The binder covered a surface of the target formed mainly by β-strands, bordered by loops and by part of a helix. The target was a RelE-family toxin from a toxin-antitoxin system of Paucilactobacillus hokkaidonensis, and the binder was a helical minibinder of 63 residues.

Target sequence: MNRLEITVTNTFKRQLKRAIKSGKKRTDIQTIITILSNQSPIPAKYRDHILSGGNGDLHELHIHPDWLLIYSIDNSNLVLFLLETGSHSDLFG

Starting binder sequence: QSFVDELIEAAERGSADYAEAAEKAKRFINSEENFSGLSIDDKARLIRAYFRLLRKARREARQ

Predicted structure:
């Protein structure tokens, strides 16, 4: 498995800072990013799945039950794109 | 056609090469105002289009 290049949105950067300020642990999301960037099997507890209503290009992963990560992987370019992170209310309102 | 399809077609038409078009798509993705307001389907379409443009840009750079 090839290691993925990590790219982030400005939205993700701001949302991550907000999550950390609210007391979320950086190490919890870093563990997930490492798993994803190495293309390791995702533990079932993170409930990774394709978003409903999408065509399969976006994934939702649960760092915690109410701390979500929205991301996409392209294996042709070897890119992991981190798009958004936050609570269900933050992301879906 | 969708808003994203029109956006990407305009970026391709207005760009000198695929690298410029990919950068325009990425700039739109990185505009929180523009990206956060898209439907899930449009976000997916935009990300897919960006990856397609990036792949073409990388092939072009190797020539």
């Amino acid at each position: 498995m090839n290691r993925l290049e990590i790219t982030v949105t400005n939205t993700f950067k701001r949302q991550l800072k907000r999550a950390i300020k609210s007391g979320k642990k950086r190490t919890d999301i870093q563990t997930i990013i490492t798993i994803l960037s190495n293309q390791s099997p995702i533990p079932a507890k993170y409930r990774d799945h394709i978003l409903s209503g999408g065509n399969g290009d976006l994934h939702e992963l649960h760092i915690h039950p109410d701390w979500l990560l929205i991301y996409s992987i392209d294996n042709s370019n070897l890119v992991l794109f981190l798009l958004e992170t936050g609570s269900h209310s933050d992301l879906f309102g | 056609q969708s808003f994203v399809d029109e956006l990407i077609e305009a970026a391709e038409r207005g760009s000198a090469d695929y690298a410029e078009a990919a950068e325009k798509a990425k700039r739109f993705i990185n505009s929180e105002e523009n990206f956060s307001g898209l439907s899930i389907d449009d976000k997916a379409r935009l990300i897919r289009a960006y990856f397609r443009l990036l792949r073409k840009a990388r092939r072009e750079a190797r020539q």

In the starting design, helix 4 of the binder lay across the target's hydrophobic strand residues L51, L58, V79, F81 and L83. Helices 2 and 3 also met this patch and reached the target's helical residues N10, T11 and R14. All structures and effects on binding described here were computed, not measured in a laboratory. Each candidate was made from the current lead, initially the starting design, and compared with it.

## Candidate 1: position 26

K was changed to R at position 26 in helix 2, where the lysine only grazed target T7. Predicted affinity was essentially unchanged, and the substitution was not kept. The arginine hydrogen-bonded to target T7 and the backbone of V8 and rested against F81. These gains may have been offset by the cost of desolvating and ordering a flexible, charged side chain.

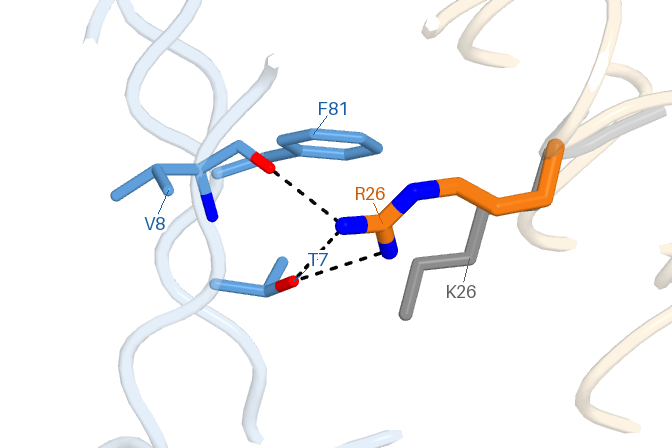
K to R at binder position 26, with the old side chain in gray, the new one in orange, and target T7, V8 and F81 in blue. In every panel, a dashed line is a polar contact in that particular model; the text counts only contacts that most of the models share.

## Candidate 2: position 54

Binder L54, in helix 4, lay against the target loop residue N77. With L to M at this position, the design was predicted to bind far worse. The complex could not be modelled with confidence, so no new contacts could be assigned. The branched leucine may have provided a fit that the more flexible methionine did not.

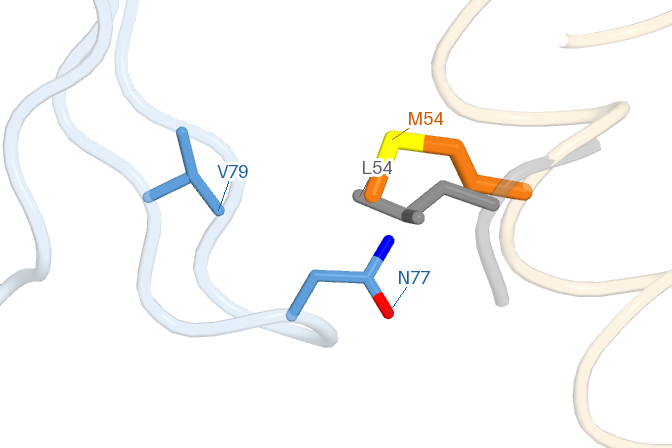
L to M at binder position 54, with target N77 and V79.

## Candidate 3: position 40

The substitution I to N at position 40 replaced a helix 4 residue that touched target L51. Predicted affinity fell. The binder adopted a different pose, with the asparagine against target T7 and V79. A polar amide is a poor partner for leucine, and losing that hydrophobic contact probably loosened the original placement.

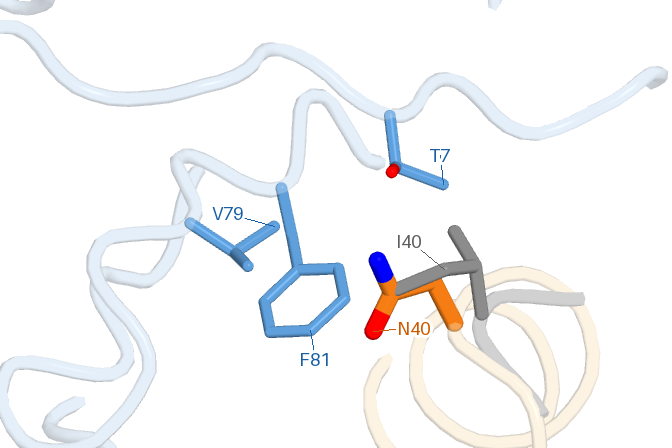
I to N at binder position 40, with the old binder laid onto the new pose beside target T7, V79 and F81.

## Candidate 4: position 54

L to R at position 54 altered the helix 4 side chain that leaned on target N77. This candidate was expected to be a much weaker binder. No reliable placement emerged, leaving the cause uncertain, although both arginine and methionine are longer and more flexible than leucine and may have suited the site poorly for that reason.

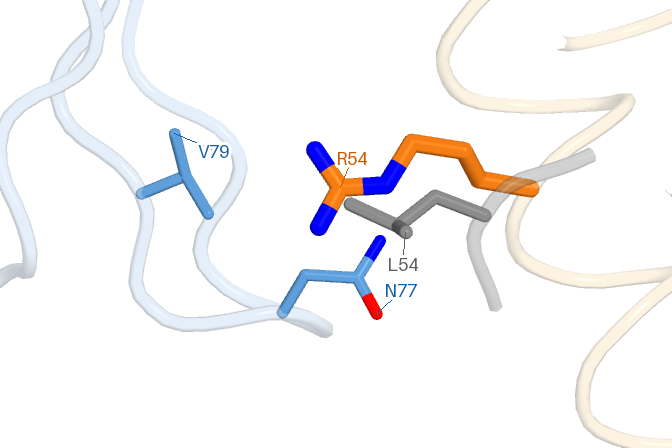
L to R at binder position 54, with target N77 and V79.

## Candidate 5: position 26

K to V at position 26 removed the helix 2 lysine that brushed target T7. The substitution was computed to be unfavorable. Valine made only marginal contact with target F81, while binder R55 gained a salt bridge to target D74 and contact with S76. The contacts did not explain the loss, but valine favors helices less than lysine or arginine does, which may have mattered.

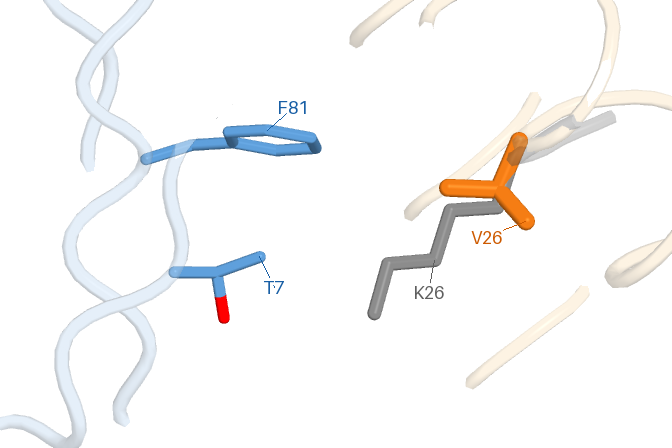
K to V at binder position 26, with target T7 and F81.

## Candidate 6: position 35

In helix 3, F was changed to W at position 35, where the phenyl ring sat against target L83 and E84. The candidate was predicted to bind better and became the current lead. Tryptophan kept the contact with target L83, reached T11 and hydrogen-bonded to E84. Its larger ring carries an NH donor, which probably suited this boundary between hydrophobic and acidic surface. Elsewhere, binder N30 lost its close packing with target N10, and binder D41 lost its hydrogen bond to the backbone of target G54.

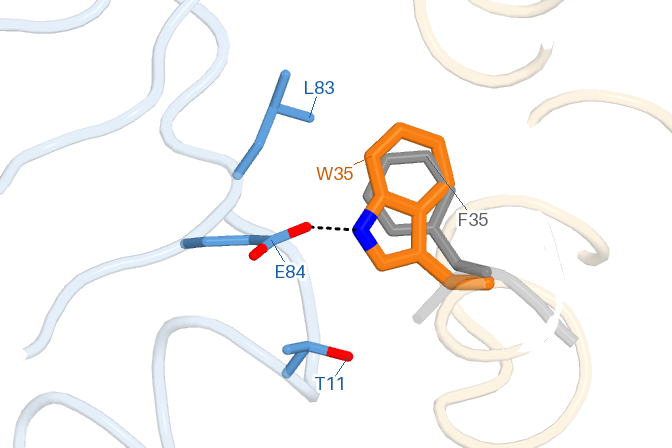
F to W at binder position 35, with target T11, L83 and E84.

## Candidate 7: position 26

K to R at position 26 was tested with binder W35 present, the lysine still scarcely reaching target T7. The substitution was computed to be about neutral and was not retained. Arginine again hydrogen-bonded to target T7 and the V8 backbone and contacted F81, and binder E32 gained packing against target R14. As before, the added contacts may only have repaid the cost of fixing the arginine in place.

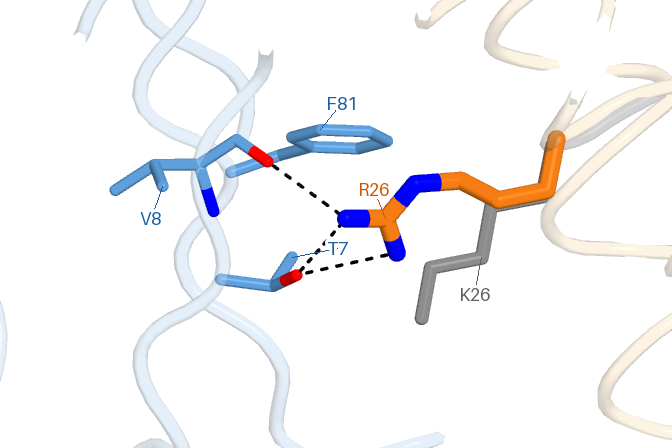
K to R at binder position 26, with target T7, V8 and F81.

## Candidate 8: position 30

Binder N30, in helix 2, hydrogen-bonded to target N10 through its own backbone and also bonded to the N10 backbone. N to D at this position left predicted affinity about level, and the current lead stood. The bond from the binder backbone survived, but the bond to the target backbone was lost, probably because aspartate lacks the amide donor. A new contact between binder K26 and target F81 may have compensated.

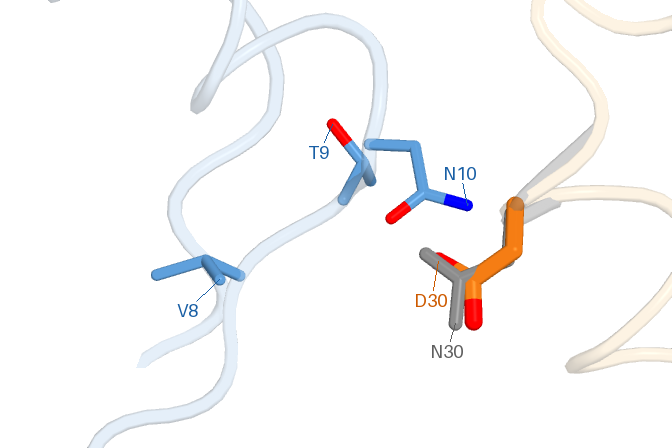
N to D at binder position 30, with target V8, T9 and N10.

## Candidate 9: position 47

I to V at position 47 shortened a helix 4 side chain that contacted target F81 and L83. This was expected to enhance affinity, and the candidate, carrying both W35 and V47, became the current lead. Valine retained only the contact with target L83, so the contacts alone did not explain the gain. A slightly smaller branched residue may have let the helix settle more comfortably on the strands.

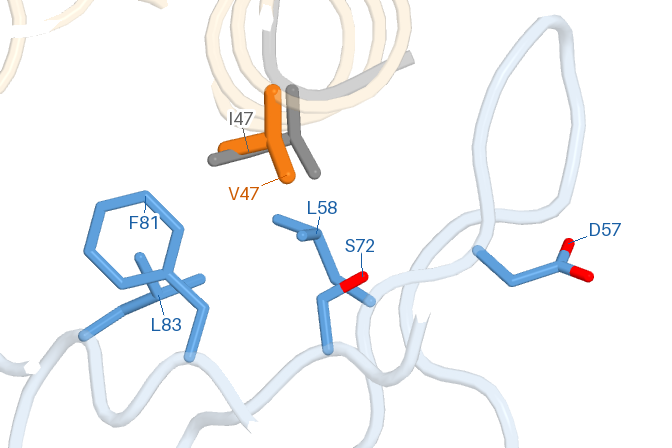
I to V at binder position 47, with target D57, L58, S72, F81 and L83.

## Candidate 10: position 54

L to M at position 54 was made in the new lead, where leucine still touched target N77. The candidate was expected to be a weaker binder. Methionine kept that contact, but binder R58 lost its salt bridge to target E5 and exchanged its hydrogen bond to the N77 backbone for one to the side chain. Leucine may therefore have helped to position R58, one helical turn away.

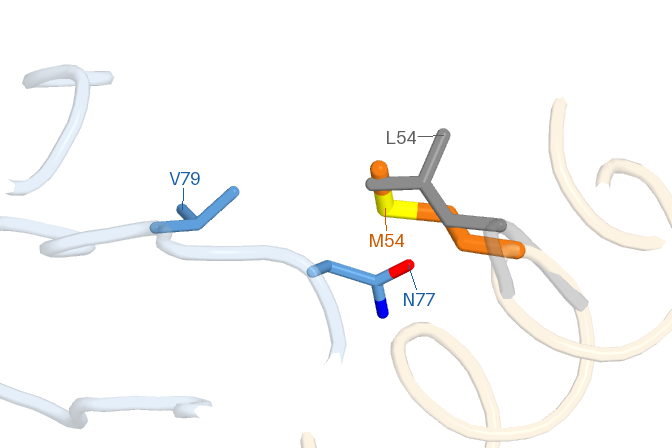
L to M at binder position 54, with target N77 and V79.

## Candidate 11: position 48

Binder R48, in helix 4, lay along the target loop residue N55 in the current lead. R to A at this position was expected to reduce affinity. Alanine made only glancing contact with target N55 and G56, suggesting that a long side chain was needed to reach this loop.

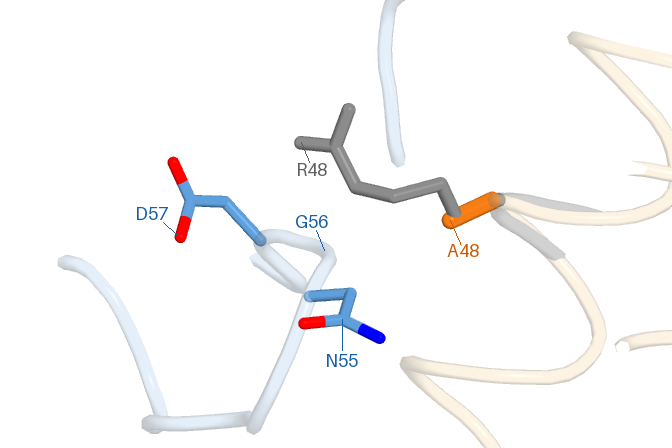
R to A at binder position 48, with target N55, G56 and D57.

## Candidate 12: position 30

N to D at position 30 was repeated in the current lead, where the asparagine fitted closely against target N10 as well as hydrogen-bonding with it. Predicted affinity fell. Aspartate kept only the bond from its own backbone, and binder D41 lost a hydrogen bond to target S52, although binder K26 again met target F81. The asparagine may have had more to lose here than in the earlier background.

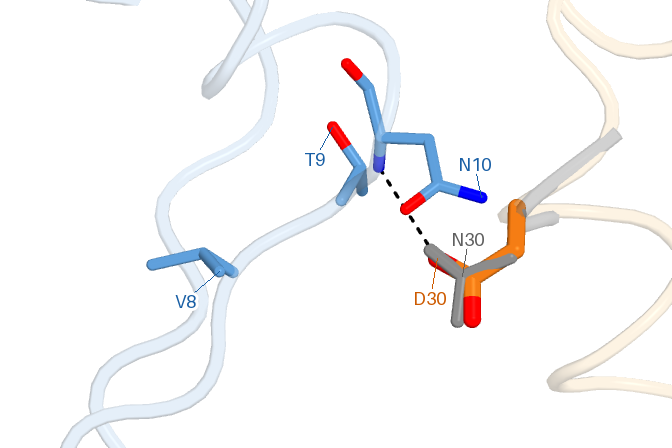
N to D at binder position 30, with target V8, T9 and N10.

## Candidate 13: position 41

D to R at position 41 reversed the charge of a helix 4 residue that hydrogen-bonded to target S52. The design was predicted to bind worse. Arginine only skimmed target G53, while binder K26, I40 and A44 gained contacts with target F81, G53 and G54, respectively. These apparently could not replace a short hydrogen-bond acceptor beside the serine.

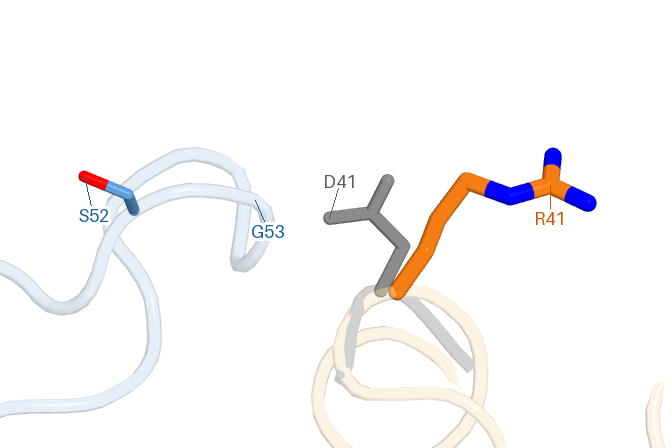
D to R at binder position 41, with target S52 and G53.

## Candidate 14: position 32

In helix 3, binder E32 touched target N10 and T11 and formed a salt bridge with R14. E to D at this position was computed to be unfavorable. Aspartate kept the salt bridge and the T11 contact and added hydrogen bonds to T11, but no longer touched N10. The contacts gave no clear explanation, though the shorter side chain may have reached its partners with more strain.

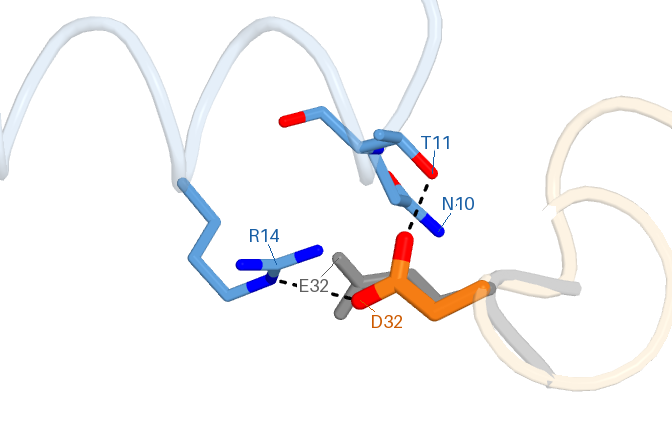
E to D at binder position 32, with target N10, T11 and R14.

## Candidate 15: position 58

R was changed to K at position 58, late in helix 4. The arginine formed a salt bridge with target E5, lay against N77 and hydrogen-bonded to its backbone. Predicted affinity dropped. Lysine made only a hydrogen bond to target N77, and the bond between binder D41 and target S52 disappeared. The broad guanidinium group could probably span partners that a lysine amine could not.

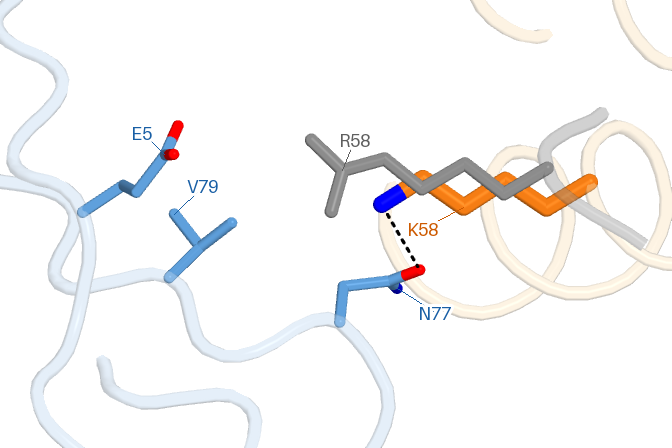
R to K at binder position 58, with target E5, N77 and V79.

## Candidate 16: position 43

K to R at position 43 exchanged the helix 4 residue that formed a salt bridge with target E84. The result was expected to be a weaker binder. Arginine made the same salt bridge, so the contacts did not account for the difference. Its bulkier end may have fitted less well near binder W35, which shared that partner.

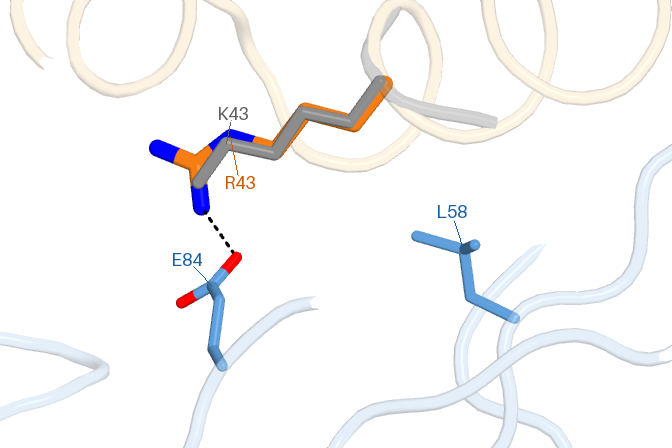
K to R at binder position 43, with target L58 and E84.

## Candidate 17: position 44

Binder A44, in helix 4, sat against target S52 and L58. With A to L at this position, predicted affinity fell sharply. Leucine contacted target D57 and L58 and no longer touched S52. The helix probably ran too close to the target here to accept a large side chain without disturbing the fit.

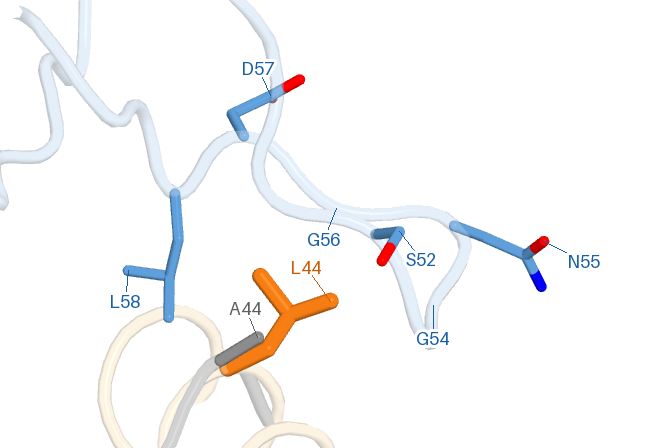
A to L at binder position 44, with target S52, G54, N55, G56, D57 and L58.

## Candidate 18: position 47

V to A at position 47 shortened the helix 4 residue that rested on target L83. The substitution was computed to be strongly unfavorable. No dependable model of the complex was obtained. Taken with the isoleucine result, this suggested an optimum in size, with alanine too small to cover the hydrophobic surface and isoleucine slightly too large.

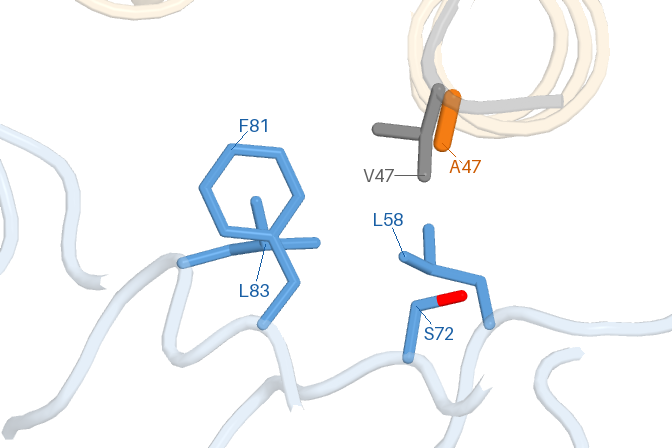
V to A at binder position 47, with target L58, S72, F81 and L83.

## Candidate 19: position 55

R to K at position 55 replaced a helix 4 residue in contact with the target loop residue S76. The candidate was predicted to bind worse. Lysine still touched target S76 and hydrogen-bonded through its backbone to N77, but binder R58 no longer lay against N77. That disturbance may have outweighed the new bond.

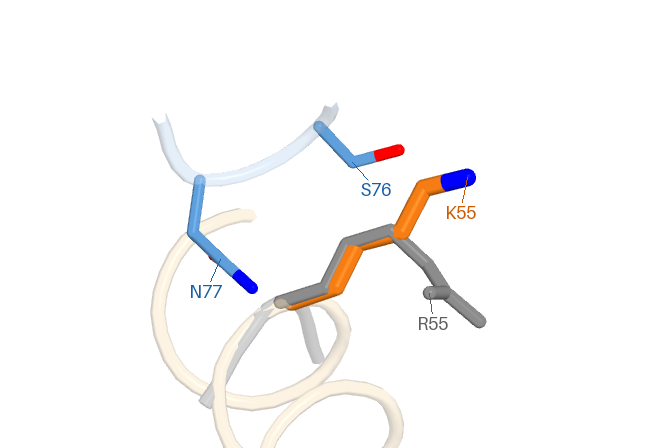
R to K at binder position 55, with target S76 and N77.

## The final design and the target's preferences

The best design was candidate 9, which combined F to W at position 35 with I to V at position 47. It was predicted to bind far better than the starting design, and its interface was modelled with confidence.

Final binder sequence: QSFVDELIEAAERGSADYAEAAEKAKRFINSEENWSGLSIDDKARLVRAYFRLLRKARREARQ

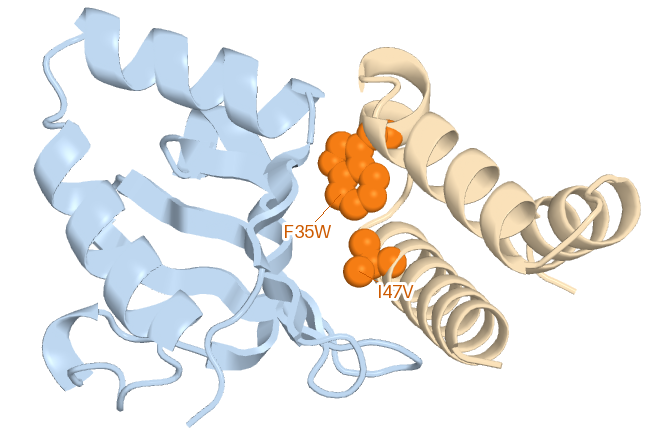
The final complex, with the target in pale blue, the binder in pale orange, and the substituted binder side chains W35 and V47 as orange spheres.

The predictions favored a closely fitted hydrophobic center over the target's strands. On the binder, this meant isoleucine at position 40 against target L51 and L58, a small alanine at 44, and valine at 47 against target L83. Tryptophan at 35 joined hydrophobic contact to a hydrogen bond with target E84. Binder I29, Y50 and F51 covered target F81, although these positions were never varied.

Around that center, the predictions favored particular side-chain shapes as well as charges. These were an amide at binder position 30 for target N10, glutamate at 32 for target R14, aspartate at 41 for target S52, and lysine at 43 for target E84. Along the target's loops, they favored leucine at binder position 54 and arginines at 48, 55 and 58, the last also pairing with target E5.

The predictions argued against bulk at binder position 44, alanine at 47 or 48, a polar residue at 40, valine at 26, charge reversal at 41 and long, flexible replacements at 54. Even substitutions that preserved charge at 32, 43, 55 and 58 lowered predicted affinity, and extra contacts from arginine at 26 brought no predicted gain.